The starting design is an antibody Fv that sits against the helices and loops of a GIY-YIG domain-containing protein. Its heavy chain supplies most of the interface, with the light chain alongside. All structures and effects described here come from computer prediction, not measurement.

Target: MVKRYFPYKSDKAGKKFYIINNEDKKIYFGATGYEHFTEGHLDERRKLAYFSRHRNDKINDPNSSGFWSFRYLWLYPSYDQAYKKIIPILKLYHLV

Starting design: VH: QVQLQQSDAELVKPGASVKISCKASGYDFTDFFMHWVKQKPEQGLEWIGYIFPGVDEIKYNEKFKGKATLTADKSSSTAYMQLNSLTSEDSAVYFCKMHPPEYWGQGTTLTVSS VL: DIVMTQSQKFMSTSLGNRVSVTCKASQNVSTRVAWFQQKPGQSPKTLIYSASNRFSGVPDRFTGSGSGTDFTLTINNVQSEDLAEYFCQQTATQLQTFGGGTKLEIK

Structure prediction before any mutation:
Amino acid sequence: MVKRYFPYKSDKAGKKFYIINNEDKKIYFGATGYEHFTEGHLDERRKLAYFSRHRNDKINDPNSSGFWSFRYLWLYPSYDQAYKKIIPILKLYHLV
Amino acid sequence: QVQLQQSDAELVKPGASVKISCKASGYDFTDFFMHWVKQKPEQGLEWIGYIFPGVDEIKYNEKFKGKATLTADKSSSTAYMQLNSLTSEDSAVYFCKMHPPEYWGQGTTLTVSS
Amino acid sequence: DIVMTQSQKFMSTSLGNRVSVTCKASQNVSTRVAWFQQKPGQSPKTLIYSASNRFSGVPDRFTGSGSGTDFTLTINNVQSEDLAEYFCQQTATQLQTFGGGTKLEIK
Repeated sequence: MVKRYFPYKSDKAGKKFYIINNEDKKIYFGATGYEHFTEGHLDERRKLAYFSRHRNDKINDPNSSGFWSFRYLWLYPSYDQAYKKIIPILKLYHLV
Repeated sequence: QVQLQQSDAELVKPGASVKISCKASGYDFTDFFMHWVKQKPEQGLEWIGYIFPGVDEIKYNEKFKGKATLTADKSSSTAYMQLNSLTSEDSAVYFCKMHPPEYWGQGTTLTVSS
Repeated sequence: DIVMTQSQKFMSTSLGNRVSVTCKASQNVSTRVAWFQQKPGQSPKTLIYSASNRFSGVPDRFTGSGSGTDFTLTINNVQSEDLAEYFCQQTATQLQTFGGGTKLEIK
């Protein structure tokens, strides 16, 4: 069974990941060709640069690609830590 | 459970400054946006700005630059908004608001009276 | 700035009726609209996020709809505790903006 609101590796060129929402739609995120903070880059300036480029968007909506890019790829230093921090947000939204 | 506890109502004179606090509990303070919103009966709700404590990101509505200063103390999970050079136009209820999702503090009434 | 307009400042209805509160955005905001309830003397409480998703603990009689520029909050089977002011908010841009509010009276 496919797990909803769980980051799977993408089956689509140009994107690193997708999640499946409660309407069974794939939400793709993470452009290929960028080094993300979660991939072991701990440069706070790159994190701030991401904020500057993307804060005008839906980084607070768990059904958006912006939310997952921000919290899964840029906010935390590893994929395991990132997902553990996302789960409480999903619970607050009652998506899991 | 998320809770945002704001400081008590303030009665102040024109020209003074005030610092309103918002103590957060029930979540990781450094991982969420903390917004501030002004409410006046005739003007409705106005967004003042946010702070994201985890990376010290602060953004202001241009209308409130110079009027409001947002800070946060990570060790006490408390956000602050200082309002300077107060006038009667600053009399309002001020809310802190967590995001995501949206949770509101109880509000702090500020009365600026000569 | 995206202007959010609630054309009805004041609405009056009876217990058990259906009421619809409308909100119009000055430009396309997709589904990035939230609805809040504010009872007299209280802070706002989230009802709807992303145009149509009910927040936790919100009764089924509250429904949200719309996308683009036109949004509606519908309250079915209006109850006495629904006496409040209702606001829309767009979150499509950094500078968040709110509708002017709609005060609901219950006869």

Numbering runs sequentially along each chain rather than by an antibody scheme. Binder residues are labelled heavy or light, and all others belong to the target. Heavy CDR-H2 covers the helical residues Phe51 and Phe70, CDR-H3 meets Asn60, Leu92 and Tyr93, and light Arg32 lies near Lys58. Each mutant is built from and compared with the reference, the best design so far.

Swapping in light Y49H and S56T is predicted to leave an about equally good binder. Light His49, in the framework, keeps the tyrosine's packing and hydrogen bond to the Tyr93 backbone, while light Thr56 in CDR-L2 still bonds to His94. The replacements seem to do the same jobs, and the reference stands.

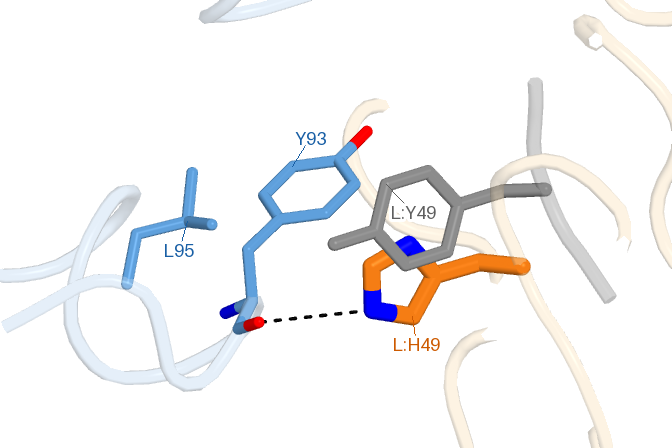
Light Y49H beside target Tyr93 and Leu95, with the old side chain gray, the new one orange and target residues blue. Here and below, any dashes link polar atoms that lie close in one sampled model; the text follows the consensus of the predictions, so the two can differ.

Heavy F32W with light S56G greatly weakens predicted binding. Heavy Phe32 in CDR-H1 rested on Ile89, and light Ser56 bonded to His94. The mutant cannot be placed reliably, so crowding by tryptophan and loss of the serine hydroxyl remain only possible explanations.

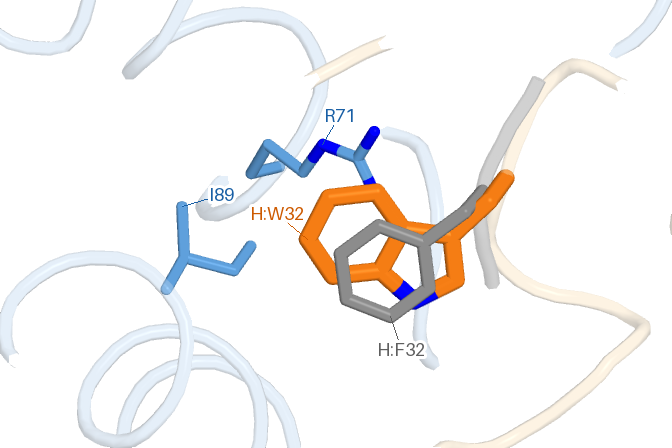
Heavy F32W near target Arg71 and Ile89.

The heavy P101T, light R32S mutant is predicted to bind worse. It gives up a CDR-H3 proline lying against Leu92 and Tyr93 and a CDR-L1 arginine against Lys58. Its position on the target is also uncertain, and neither change can be singled out.

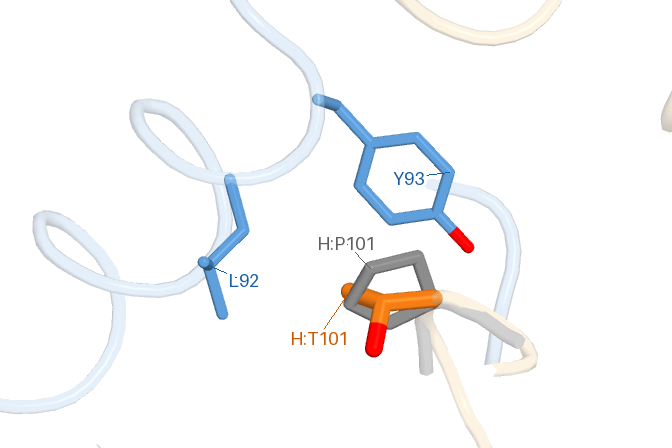
Heavy P101T near target Leu92 and Tyr93.

Modelling suggests that with heavy H99D the binder gains affinity. In CDR-H3, aspartate touches and hydrogen-bonds to Asn60 just as histidine did, so the contacts do not explain the gain. A compact carboxylate may be a better partner for the asparagine amide. This mutant becomes the reference.

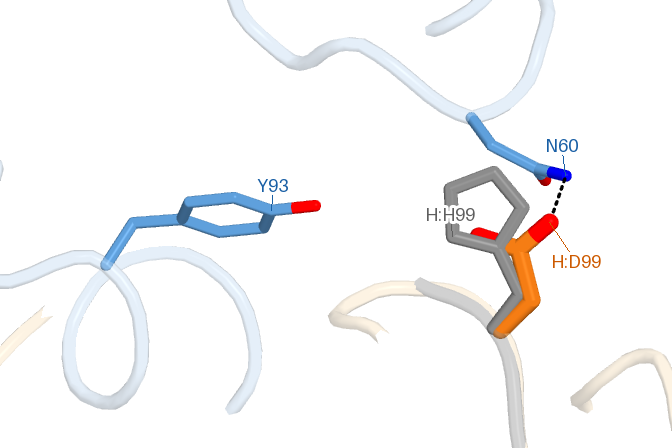
Heavy H99D near target Asn60 and Tyr93.

Where heavy D31A and G54E are made, predicted affinity climbs. Heavy Ala31 in CDR-H1 keeps a main-chain hydrogen bond to Arg71 but loses the aspartate's bond and packing with Tyr76. Heavy Glu54 in CDR-H2 reaches Leu75 and Tyr76, where glycine had no stable contact. The new packing may outweigh the loss, though the changes are not tested separately. Both are carried forward.

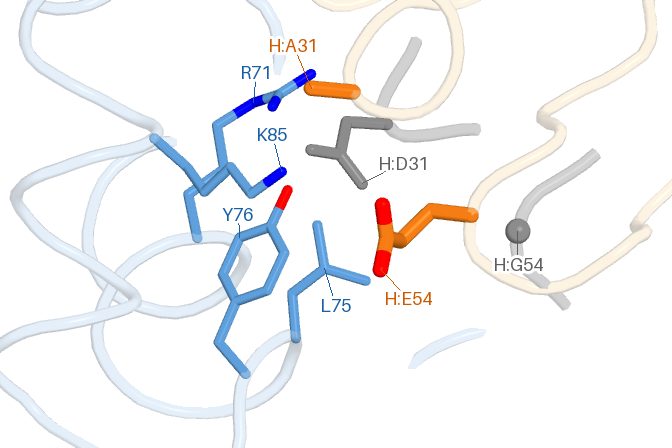
Heavy D31A and G54E among target Arg71, Leu75, Tyr76 and Lys85.

Introducing heavy M98L and light A92N is expected to give a much weaker binder. Heavy Met98 only grazed Leu92, and leucine makes no lasting contact. Light residue 92 brushes the Asn56–Lys58 loop before and after. These small differences explain little, although heavy Phe33 also loses its packing on Asn60.

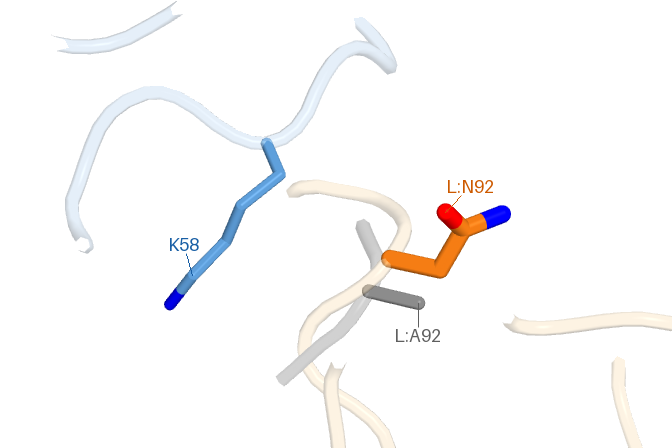
Light A92N near target Lys58.

Heavy P100G weakens binding in the model. The CDR-H3 proline pressed against Asn60 and Tyr93, which glycine hardly reaches, and heavy Phe33 again leaves Asn60. New contacts elsewhere do not compensate. Proline probably both fills this space and stiffens the loop.

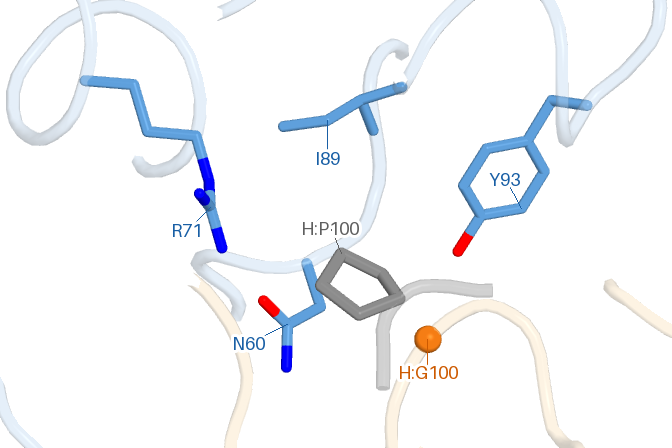
Heavy P100G among target Asn60, Arg71, Ile89 and Tyr93.

The heavy F52Y, light R32E mutant is expected to bind far worse. Heavy Tyr52 in CDR-H2 gains a hydrogen bond to Tyr76 but loses Phe51, as does heavy Phe33. Light Glu32 removes the like-charge pairing with Lys58, only to create another with Asp61. Either disturbed aromatic packing or the new repulsion could be responsible.

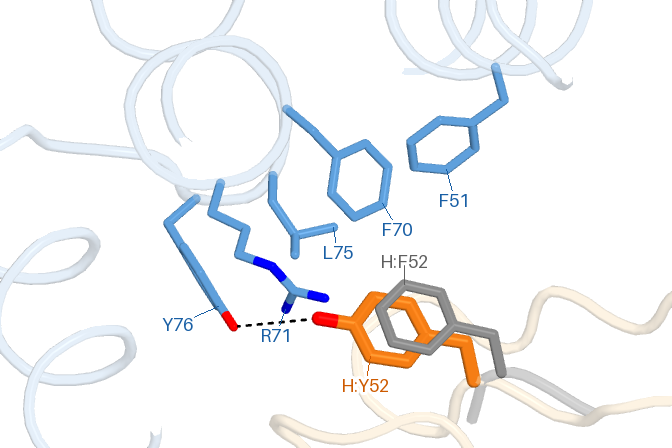
Heavy F52Y among target Phe51, Phe70, Arg71, Leu75 and Tyr76.

Modelling suggests that with heavy T30L the binder roughly retains its affinity. Neither side chain at this CDR-H1 position holds a steady contact with the target. Packing around Phe51 is rearranged without evident benefit, and the reference stays as it is.

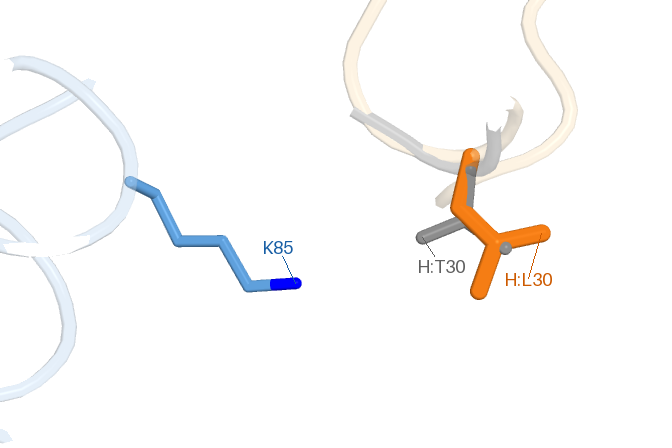
Heavy T30L near target Lys85.

Where heavy E54Y is made, computed affinity falls sharply. The tyrosine keeps Leu75, gives up Tyr76, and forms hydrogen bonds to Lys47 and the Trp74 backbone. Across the interface, light Ser50 and light Ser56 lose their bonds to Asp61 and His94. The bulky ring may win local contacts by shifting the whole Fv.

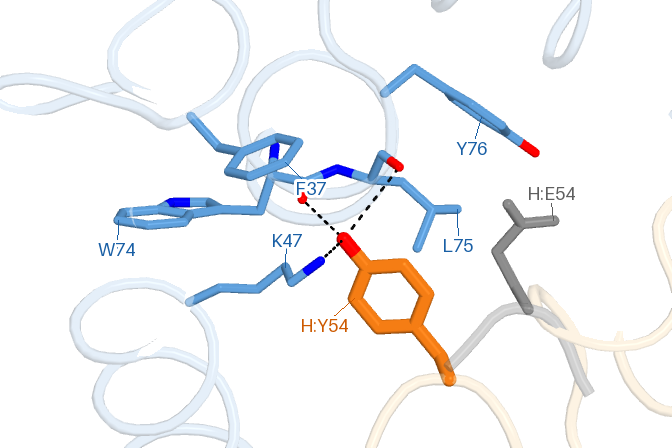
Heavy E54Y among target Phe37, Lys47, Trp74, Leu75 and Tyr76.

Swapping in heavy V55L and K59I, both in CDR-H2, is predicted to make a stronger binder. Where valine made only glancing contact, the longer leucine settles against Lys47, Leu48, Phe51, Phe70 and Leu75. Heavy Ile59 removes a positive charge from beside Arg55. Fuller nonpolar packing and reduced repulsion could both contribute, and the pair enters the reference.

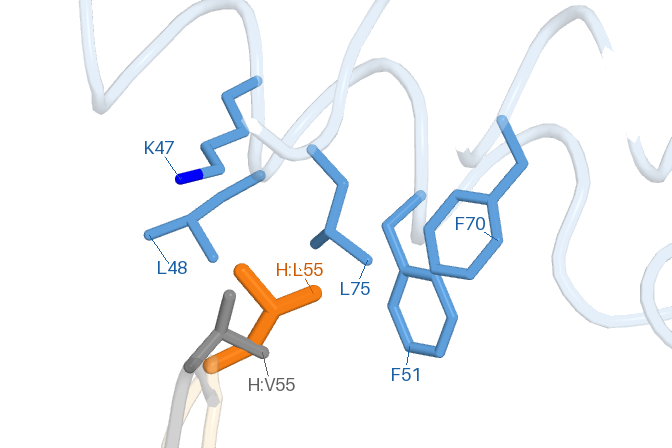
Heavy V55L among target Lys47, Leu48, Phe51, Phe70 and Leu75.

Heavy P100L with light S50Y greatly weakens modelled binding. Leucine loses the proline's contact with Asn60 and scarcely meets Tyr93, so greater size does not ensure better packing. In CDR-L2, light Tyr50 trades the serine's hydrogen bond to Asp61 for packing on Lys58 and Asp61. The cost cannot be divided between them.

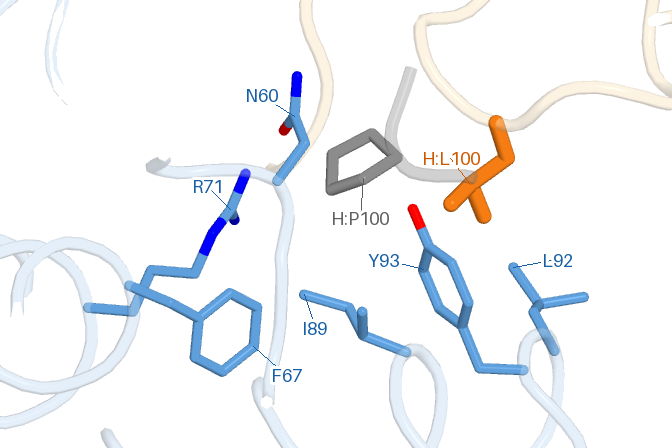
Heavy P100L among target Asn60, Phe67, Arg71, Ile89, Leu92 and Tyr93.

The heavy P100A, light Q94V mutant is predicted to bind much worse. Alanine keeps Asn60 but loses Tyr93, while heavy Phe33 and heavy Asp99 stop packing on Asn60. Light Val94 in CDR-L3 rests on Arg55 in place of a main-chain bond to Asn56. The result fits a need for proline, though valine may share responsibility.

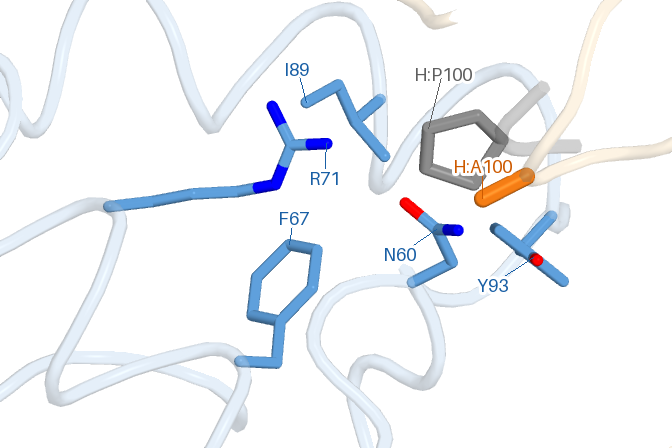
Heavy P100A among target Asn60, Phe67, Arg71, Ile89 and Tyr93.

Modelling suggests that with heavy E57D and light R32Y the binder gains affinity. Heavy Asp57 in CDR-H2 preserves the glutamate's Phe51 packing and salt bridge to Arg55. Light Tyr32 gives up the arginine's contacts with target Asn56 and Asp57 but stays against Lys58, which gains a main-chain bond with light Thr91. A neutral ring plausibly suits this lysine, although neither change is isolated. Both are kept.

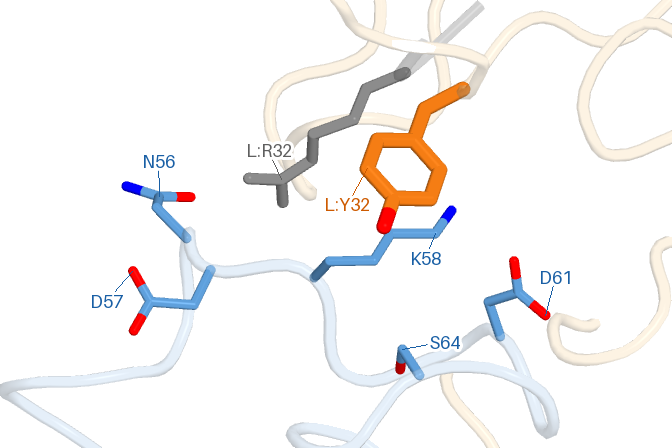
Light R32Y among target Asn56, Asp57, Lys58, Asp61 and Ser64.

Where heavy F33E and L55V are made, predicted affinity drops steeply. Heavy Phe33 in CDR-H1 lay against target Phe51, Ile59 and Asn60, whereas glutamate offers only a hydrogen bond to Asn60. The shorter heavy Val55 loses Lys47 and Leu75. Both changes strip away nonpolar contact, the likely cause.

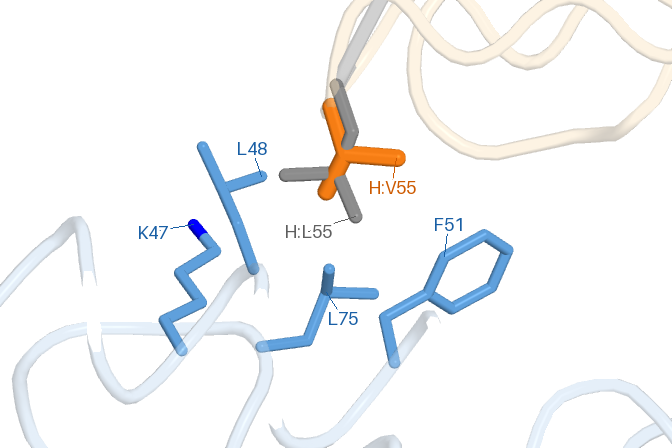
Heavy L55V among target Lys47, Leu48, Phe51 and Leu75.

Combining heavy P100G with light T93S is expected to leave a weaker binder. Glycine again only skims Asn60 and Tyr93, and the light-chain bonds from serines to Asp61 and His94 disappear. Light Ser93 in CDR-L3 turns a faint contact with Asn56 into a hydrogen bond, but this apparently cannot offset a change already unfavorable alone.

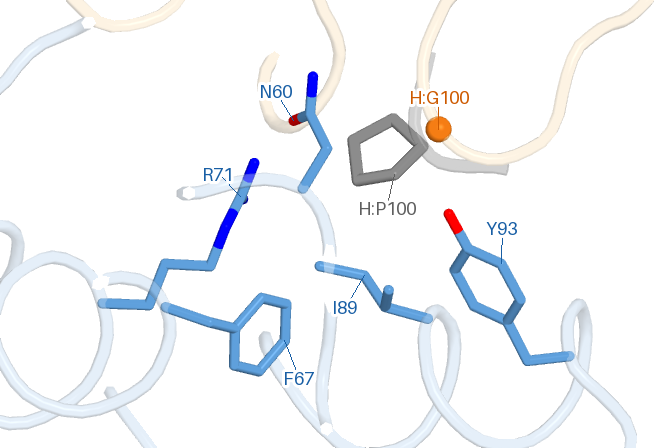
Heavy P100G among target Asn60, Phe67, Arg71, Ile89 and Tyr93.

Heavy L55Y with heavy I59V greatly weakens computed binding. Tyrosine bonds to Lys47 and the Leu75 backbone but abandons the leucine's packing on Leu48 and Phe51. Heavy Val59 no longer reaches Arg55. Polar contacts seem a poor exchange here, though the shortened neighbor may also matter.

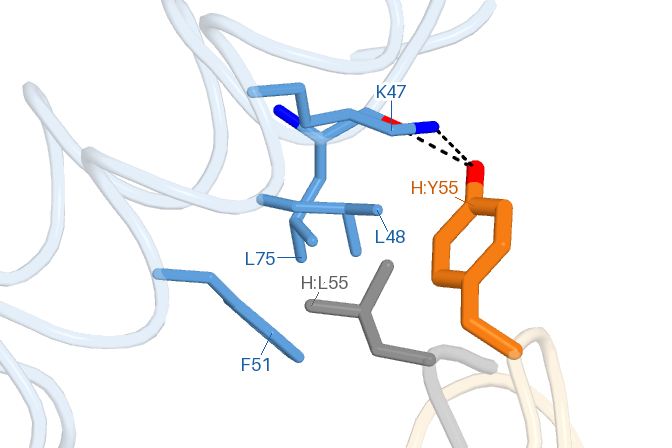
Heavy L55Y among target Lys47, Leu48, Phe51 and Leu75.

The best design overall carries heavy D31A, G54E, V55L, E57D, K59I and H99D with light R32Y. It is predicted to bind far better than the start, with a confidently modelled interface.

Final design: VH: QVQLQQSDAELVKPGASVKISCKASGYDFTAFFMHWVKQKPEQGLEWIGYIFPELDDIIYNEKFKGKATLTADKSSSTAYMQLNSLTSEDSAVYFCKMDPPEYWGQGTTLTVSS VL: DIVMTQSQKFMSTSLGNRVSVTCKASQNVSTYVAWFQQKPGQSPKTLIYSASNRFSGVPDRFTGSGSGTDFTLTINNVQSEDLAEYFCQQTATQLQTFGGGTKLEIK

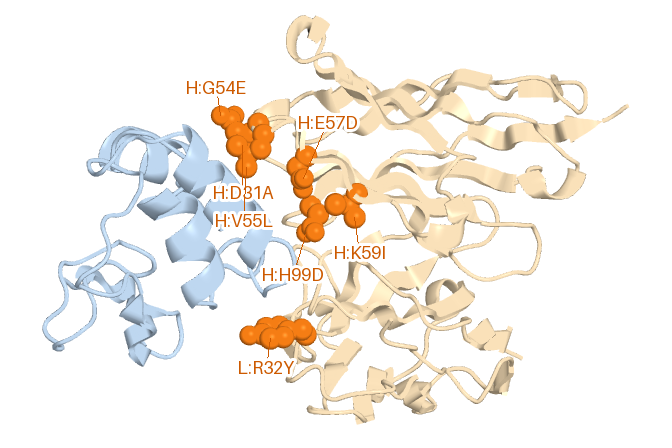
The final complex, with the target pale blue, the binder pale orange and side chains that differ from the start as orange spheres.

The predictions favor close nonpolar cover of the target's Leu48, Phe51, Phe70 and Leu75, supplied by heavy Phe33, Phe52 and Leu55, with heavy Glu54 at the edge. Around Asn60, Ile89, Leu92 and Tyr93, they favor aspartate at heavy 99, prolines at heavy 100 and 101, and phenylalanine at heavy 32. Near Arg55 and Lys58, they favor acidic heavy Asp57 with uncharged heavy Ile59 and light Tyr32, while light Ser50 and Ser56 offer small hydroxyl groups to Asp61 and His94. Many of these preferences rest on paired changes, and the clearest single-change evidence concerns heavy 54, 99 and 100.

The models argue against replacing heavy Pro100, putting tyrosine at heavy 54 or 55, or loosening the packing of heavy Phe33 on Asn60. On this target, an added hydrogen bond is seldom predicted to repay the loss of a close fit.